User: The target is a FeoA domain protein from Chloracidobacterium.

Target sequence: MKRWLAALRPSSATSATPQTLADVPAGERVRVRRLLDMDGAETLRERGLCETSEVRVIADGDPLVCSVLGVRMTLNRHTAQGILVERLP

Starting binder: SSEEEIEKLKELLKKYLGDEYDEKYEEAVENMKNGGIFKIAIPEDLSDEQLKEWKNIVGKLMKILENQ

This is the structural model for those sequences.
């Protein structure tokens, strides 16, 4: 029952281990679970990257291009690493 | 210089931004300073090649602006 300890290693793909938007392959949809405490987190929320938002990754890498409600946004990798995501139900 | 490279990159973006390119660019820069998002509405009909060009241009701009 130590799956949360495994989150210290970037190896879990199917567990409840947090995953960031930067780790999502192009074409996939995810839901924003949490924004890490970073500069500009409130601005991200204002732009549609808030908890529970559905995000589709259009182009992965650095920078990342994603879509929220049909609006495409370009994020640097650092920002995408601060956006924790979860699989859509 | 960084300023010259920025102007070249902005010129390349104009074909994607249309008539309001200065306003869209300044808004995107302000958003990037505040949240690390270069947010600009882009046409839905971009080809894969155009999307690669977009990423390359914007990626360079973001790196230059982050070093300022």
């Amino acid at each position: 029952m130590k799956r949360w300890l495994a989150a210290l290693r970037p190896s879990s793909a199917t567990s409840a281990t947090p995953q960031t938007l930067a780790d999502v392959p192009a074409g996939e949809r995810v839901r924003v679970r949490r924004l890490l405490d970073m500069d500009g987190a409130e601005t991200l929320r204002e732009r549609g990257l808030c908890e529970t938002s559905e995000v589709r990754v259009i182009a992965d890498g650095d920078p990342l291009v994603c879509s929220v409600l049909g609006v495409r946004m370009t994020l640097n990798r650092h920002t995408a690493q601060g956006i924790l995501v979860e699989r859509l139900p | 210089s960084s300023e010259e490279e920025i102007e070249k990159l902005k010129e390349l973006l104009k074909k994607y931004l249309g008539d309001e390119y200065d306003e869209k660019y300044e808004e995107a820069v302000e958003n990037m300073k505040n949240g690390g998002i270069f947010k600009i509405a882009i046409p839905e009909d971009l080809s894969d090649e155009q999307l690669k060009e977009w990423k390359n241009i914007v990626g360079k701009l973001m790196k230059i602006l982050e070093n300022q």

Expert: Every structure and effect on binding here is a computational prediction, not a measurement.

User: By your best estimate, does the binder mutation Ile40Met strengthen, weaken or preserve binding?

Expert: It strengthens it greatly, by this estimate, and the variant becomes the parent sequence. The starting binder cannot be placed reliably, whereas Met40, in the binder's strand, pairs backbone to backbone with target Thr74. That hydrogen bond does not explain why methionine helps.

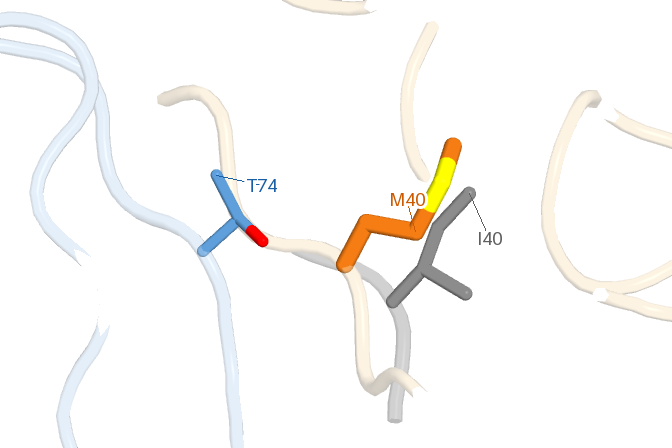
Ile40Met near target Thr74, with the old binder overlaid on the new pose, the old side chain gray, the new orange and the target blue. In every panel, a dashed line is a polar contact in that particular model; the text goes by what most predictions agree on, which may be fewer bonds.

User: Which binds more tightly, the Met62Ser variant or the parent sequence?

Expert: The parent sequence is predicted to. Met62, in the binder's third helix, rests against target Pro63 and Asn76. The shorter serine makes no lasting contact, and the binder's loop loses hydrogen bonds to target Asn76 and His78.

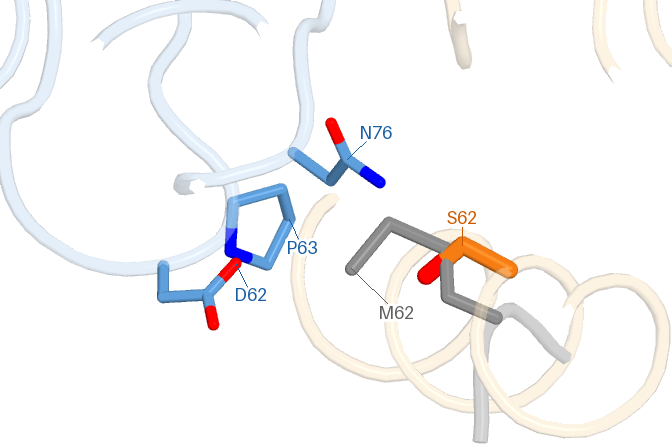
Met62Ser with target Asp62, Pro63 and Asn76.

User: Is Glu27His deleterious to binding?

Expert: Yes, it is predicted to be. Glu27, in the binder's second helix, forms a salt bridge with target Arg47. Histidine, which is mostly uncharged, finds no steady partner, so the lost charge pairing is a likely cause.

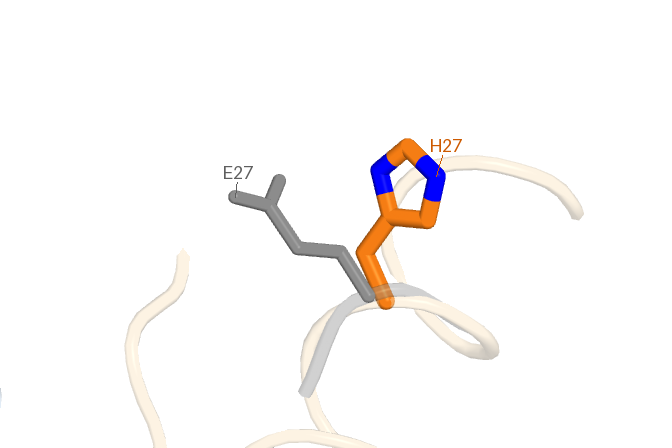
Glu27His, with the old binder overlaid on the new pose.

User: Does Lys39Leu + Val58Phe strengthen, weaken or preserve binding?

Expert: It strengthens predicted binding, and both mutations are kept. In the binder's strand, Lys39 holds a positive charge near target Arg47; leucine removes it and nestles against target Leu44, Arg47, Met73 and Leu75. In the binder's third helix, Val58 only grazes target Pro63 and Thr74, while the larger phenylalanine lies against both and target Asn76. Either change could supply the gain.

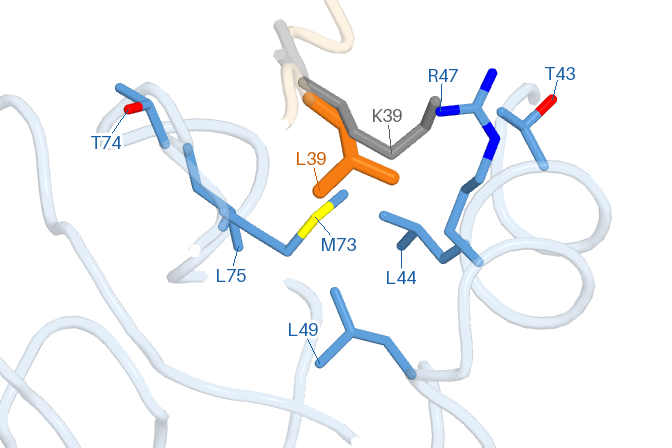
Lys39Leu with nearby target residues, including Leu44, Arg47, Met73 and Leu75.

User: Compare Met40Val with the parent sequence: which binds more tightly?

Expert: The parent sequence, as modelled. Valine keeps the strand's backbone bond to target Thr74, but binder Phe38 loses a hydrogen bond to target Asn76. Valine branches near the backbone, like the original isoleucine, which may suit this position poorly.

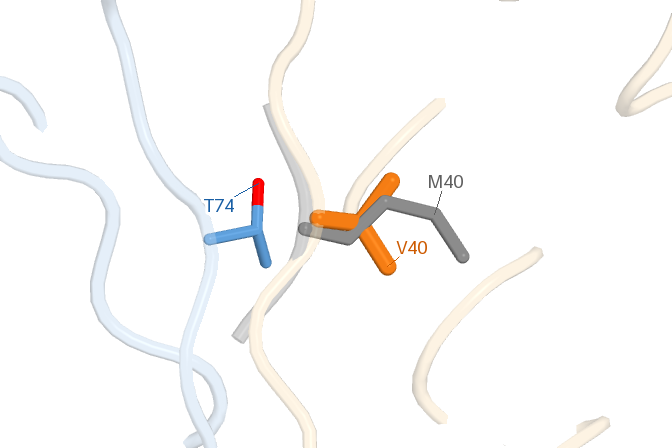
Met40Val beside target Thr74.

User: Is Leu51Phe deleterious?

Expert: Yes, severely so in the prediction. Leu51, in the binder's third helix, just brushes target Ile58 and Arg72, and with phenylalanine the binder has no reliable placement. Such light contacts do not explain so large a loss.

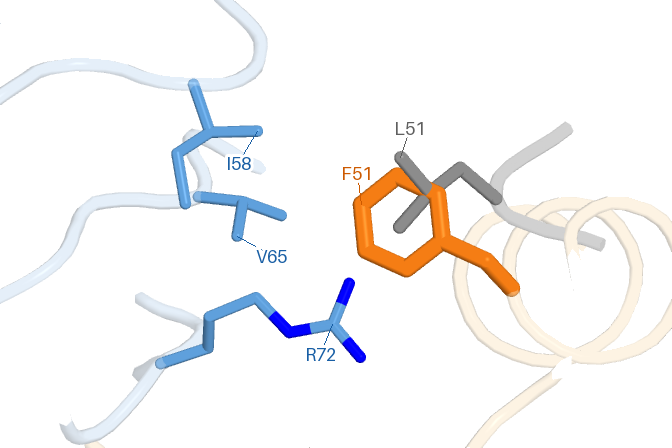
Leu51Phe with target Ile58, Val65 and Arg72.

User: What is your estimate for Gly35His: stronger, weaker or preserved binding?

Expert: Preserved, by this estimate, and the parent sequence stays. In the binder's loop, Gly35 makes a backbone hydrogen bond to target His78. Histidine instead hydrogen-bonds to target Asp39 and leans on it and target Gly40, apparently an even trade.

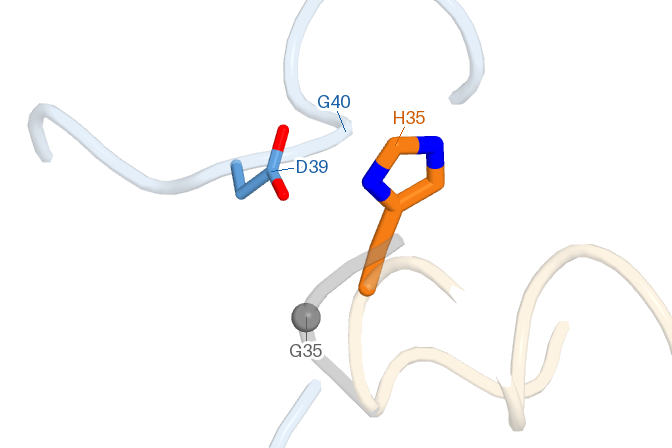
Gly35His with target Asp39 and Gly40.

User: Which binds more tightly, Phe38Leu or the parent sequence?

Expert: The parent sequence is expected to. Leucine retains this strand position's backbone bonds to target Asn76 and Thr79, but lacks the ring's contact with target Thr74. The smaller side chain probably covers that surface less well.

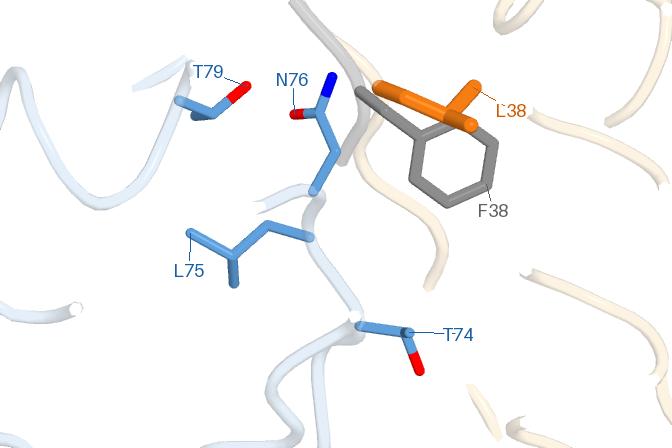
Phe38Leu with target Thr74, Leu75, Asn76 and Thr79.

User: Does Ile37Asn + Leu39Met harm binding?

Expert: Yes, the prediction is unfavorable. Ile37, in the binder's loop, sits against target Met38, Gly40 and Thr79; asparagine exchanges that for a hydrogen bond to the backbone of target Asp39. Binder Met39 keeps leucine's partners and adds target Thr43. Lost nonpolar contact in the loop may be responsible, but neither mutation is isolated.

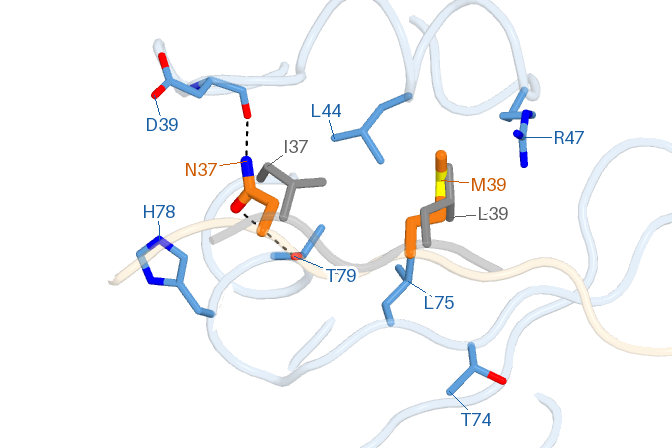
Ile37Asn + Leu39Met with nearby target residues, including Asp39, Leu44, Arg47 and Thr79.

User: Would Leu51Phe + Met62Ser strengthen, weaken or preserve binding?

Expert: Strengthen it, by this estimate, and the pair joins the parent sequence. Both third-helix positions previously only skim the target. Now binder Phe51 rests on target Val65, while binder Ser62 and Glu66 hydrogen-bond to target Asn76. Each mutation alone is unfavorable, although the Met62Ser variant predates binder Leu39 and Phe58. Perhaps the small serine lets the helix settle so that the new ring fits.

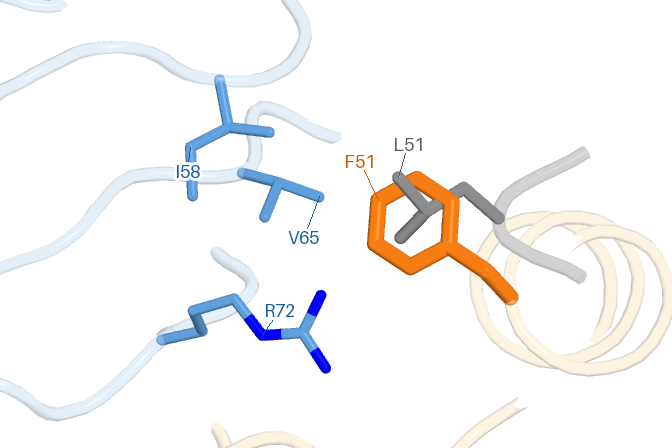
Leu51Phe in the double variant, with target Ile58, Val65 and Arg72.

User: Between Met32His + Phe38Ser and the parent sequence, which binds more tightly?

Expert: The parent sequence, by a wide predicted margin. Binder Met32, in the second helix, hardly reaches target Asn76, while binder Phe38 lies against it. The variant has no dependable pose. Removing the ring plausibly unsettles the strand, though the histidine may also contribute.

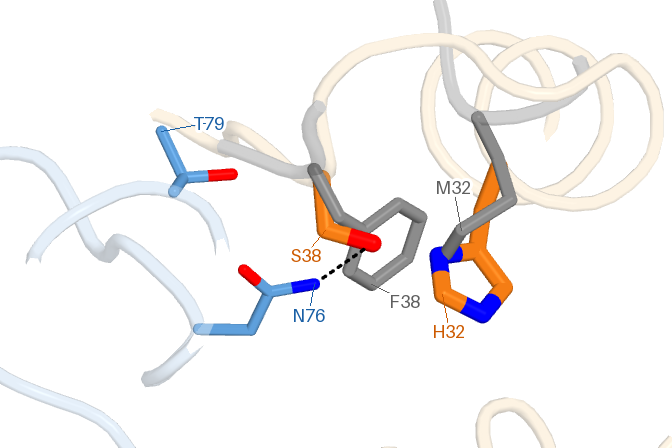
Met32His + Phe38Ser with target Asn76 and Thr79.

User: Is Glu27Phe deleterious?

Expert: Yes, strongly, as modelled. The salt bridge to target Arg47 gives way to a backbone hydrogen bond. New contacts appear elsewhere, but binder Gly36, Leu39 and Ile42 lose some of theirs. Together with Glu27His, this suggests that the negative charge matters.

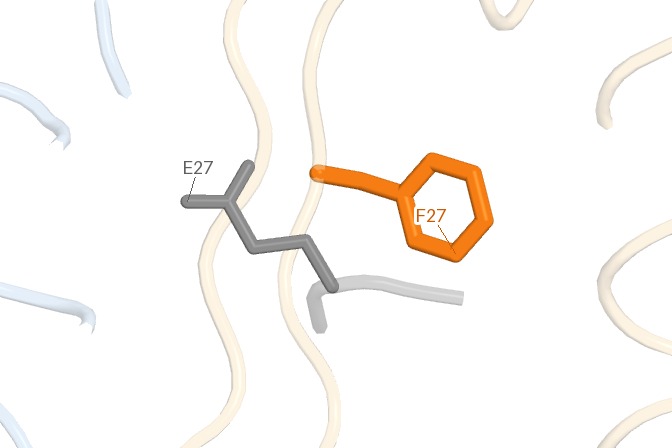
Glu27Phe, with the old binder overlaid on the new pose.

User: Does Gly36Phe + Glu66Asp strengthen, weaken or preserve binding?

Expert: It weakens it greatly, by this estimate. The backbone of binder Gly36, in the loop, hydrogen-bonds to target Asn76, as does binder Glu66 in the third helix. With both changed, no convincing complex emerges, and this variant cannot separate their effects.

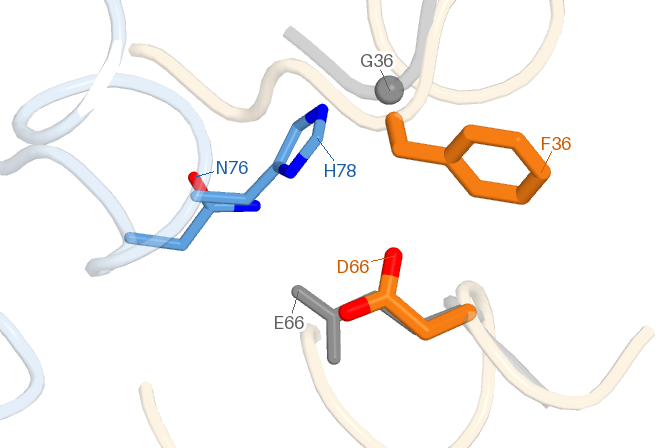
Gly36Phe + Glu66Asp with target Asn76 and His78.

User: Compare Ile42Glu + Pro43Met with the parent sequence: which binds more tightly?

Expert: The parent sequence is predicted to, by far. Just past the strand, binder Ile42 contacts target Val65 and pairs backbones with target Arg72, which binder Pro43 only grazes. Neither replacement holds a contact, and the binder shifts. A charge on a nonpolar patch, the loss of proline's rigidity, or both could be responsible.

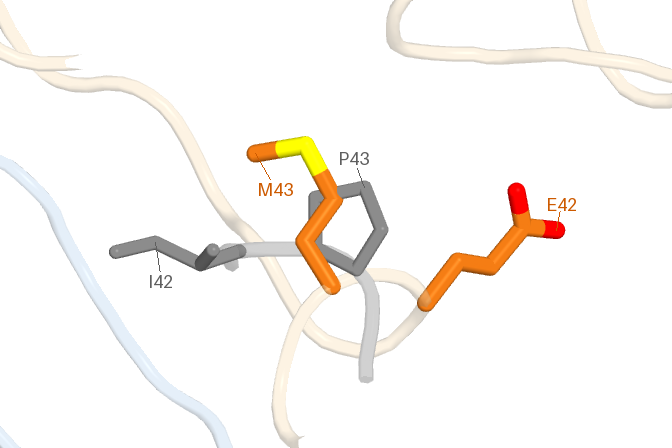
Ile42Glu + Pro43Met, with the old binder overlaid on the new pose.

User: Is Glu66Asp deleterious by itself?

Expert: Yes, the computed loss is large. Aspartate keeps the charge but is one carbon shorter, and the hydrogen bond to target Asn76 disappears, suggesting that reach matters. This alone could account for the Gly36Phe + Glu66Asp result.

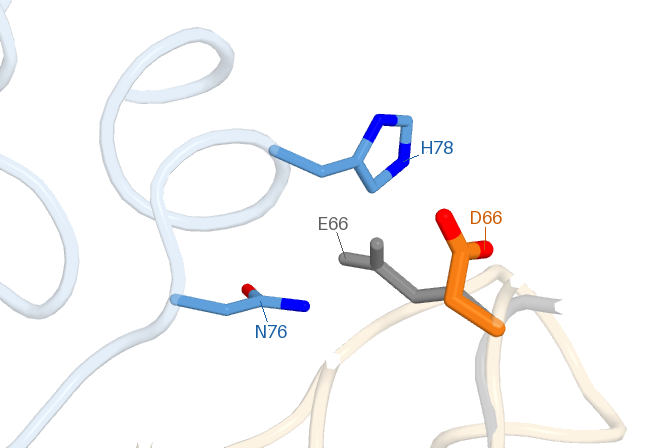
Glu66Asp with target Asn76 and His78.

User: Do you expect Gly36Ile to strengthen, weaken or preserve binding?

Expert: It is expected to weaken it greatly. Isoleucine touches target Asp39, but the loop loses its backbone bonds to target Asn76 and His78, and binder Ile37 leaves target Met38. Glycine probably permits a turn that a bulky residue resists.

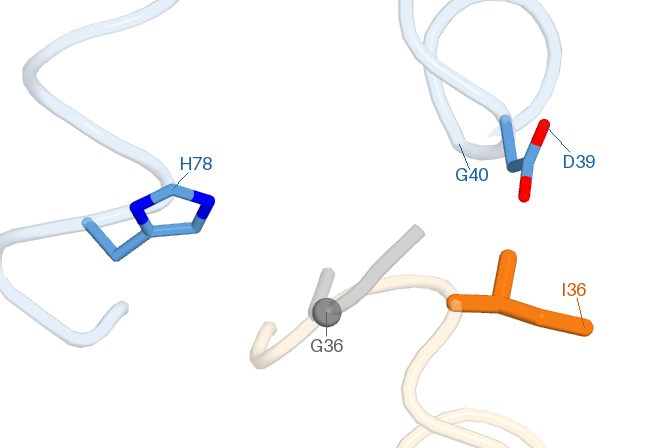
Gly36Ile with target Asp39, Gly40 and His78.

User: Which binds more tightly, Leu39Ile or the parent sequence?

Expert: The Leu39Ile variant, as predicted, so it is carried forward. Both side chains meet target Arg47, Met73 and Leu75, and binder Ile42 now also reaches target Met73. Isoleucine's preference for strands may help, though the contacts change little.

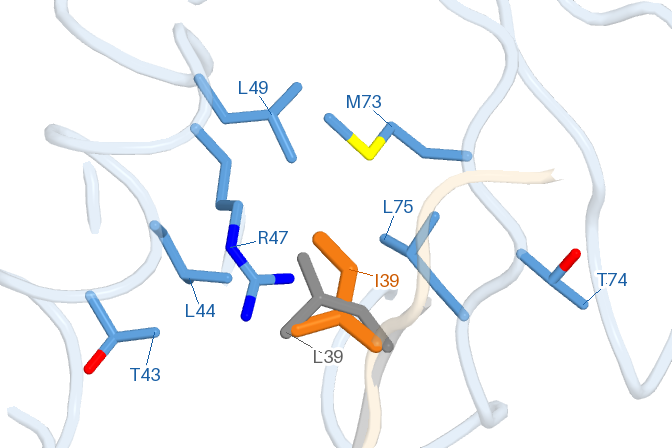
Leu39Ile with nearby target residues, including Arg47, Met73 and Leu75.

User: Which design is best overall?

Expert: That variant, which is predicted to bind far better than the starting binder and differs from it by Lys39Ile + Ile40Met + Leu51Phe + Val58Phe + Met62Ser.

Final sequence: SSEEEIEKLKELLKKYLGDEYDEKYEEAVENMKNGGIFIMAIPEDLSDEQFKEWKNIFGKLSKILENQ

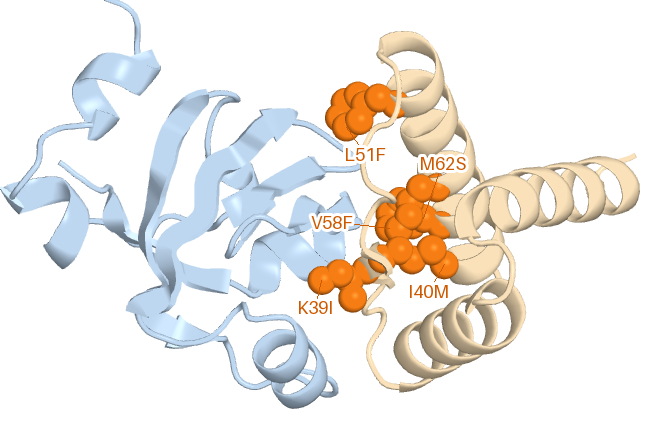
The whole final complex, with the target pale blue, the binder pale orange and side chains that differ from the start as orange spheres.

User: What does this target want from a binder?

Expert: The predictions favor a strand and adjoining loop that pair backbones with target Arg72, Thr74 and Asn76 and carry nonpolar side chains. On the binder, that means Ile37, an aromatic ring at 38, isoleucine at 39 facing target Arg47, Met73 and Leu75, unbranched methionine at 40, and Ile42 against target Val65.

They also favor rings in the binder's third helix: Phe58 over target Pro63, and Phe51 over target Ala59 and Val65, the latter ring helping only alongside binder Ser62. Binder Glu27 supplies a charge opposite target Arg47, and binder Gly36 appears to let the loop hydrogen-bond. Glutamate is preferred to aspartate at binder position 66, although its bond to target Asn76 is not among the final model's main contacts.

The predictions disfavor removing the charge at binder position 27, adding bulk at 36, shrinking 38 or 66, and branching near the backbone at 40. Polar residues at 37 and 42 and lysine at 39 also look unfavorable, but that evidence comes only from paired mutations.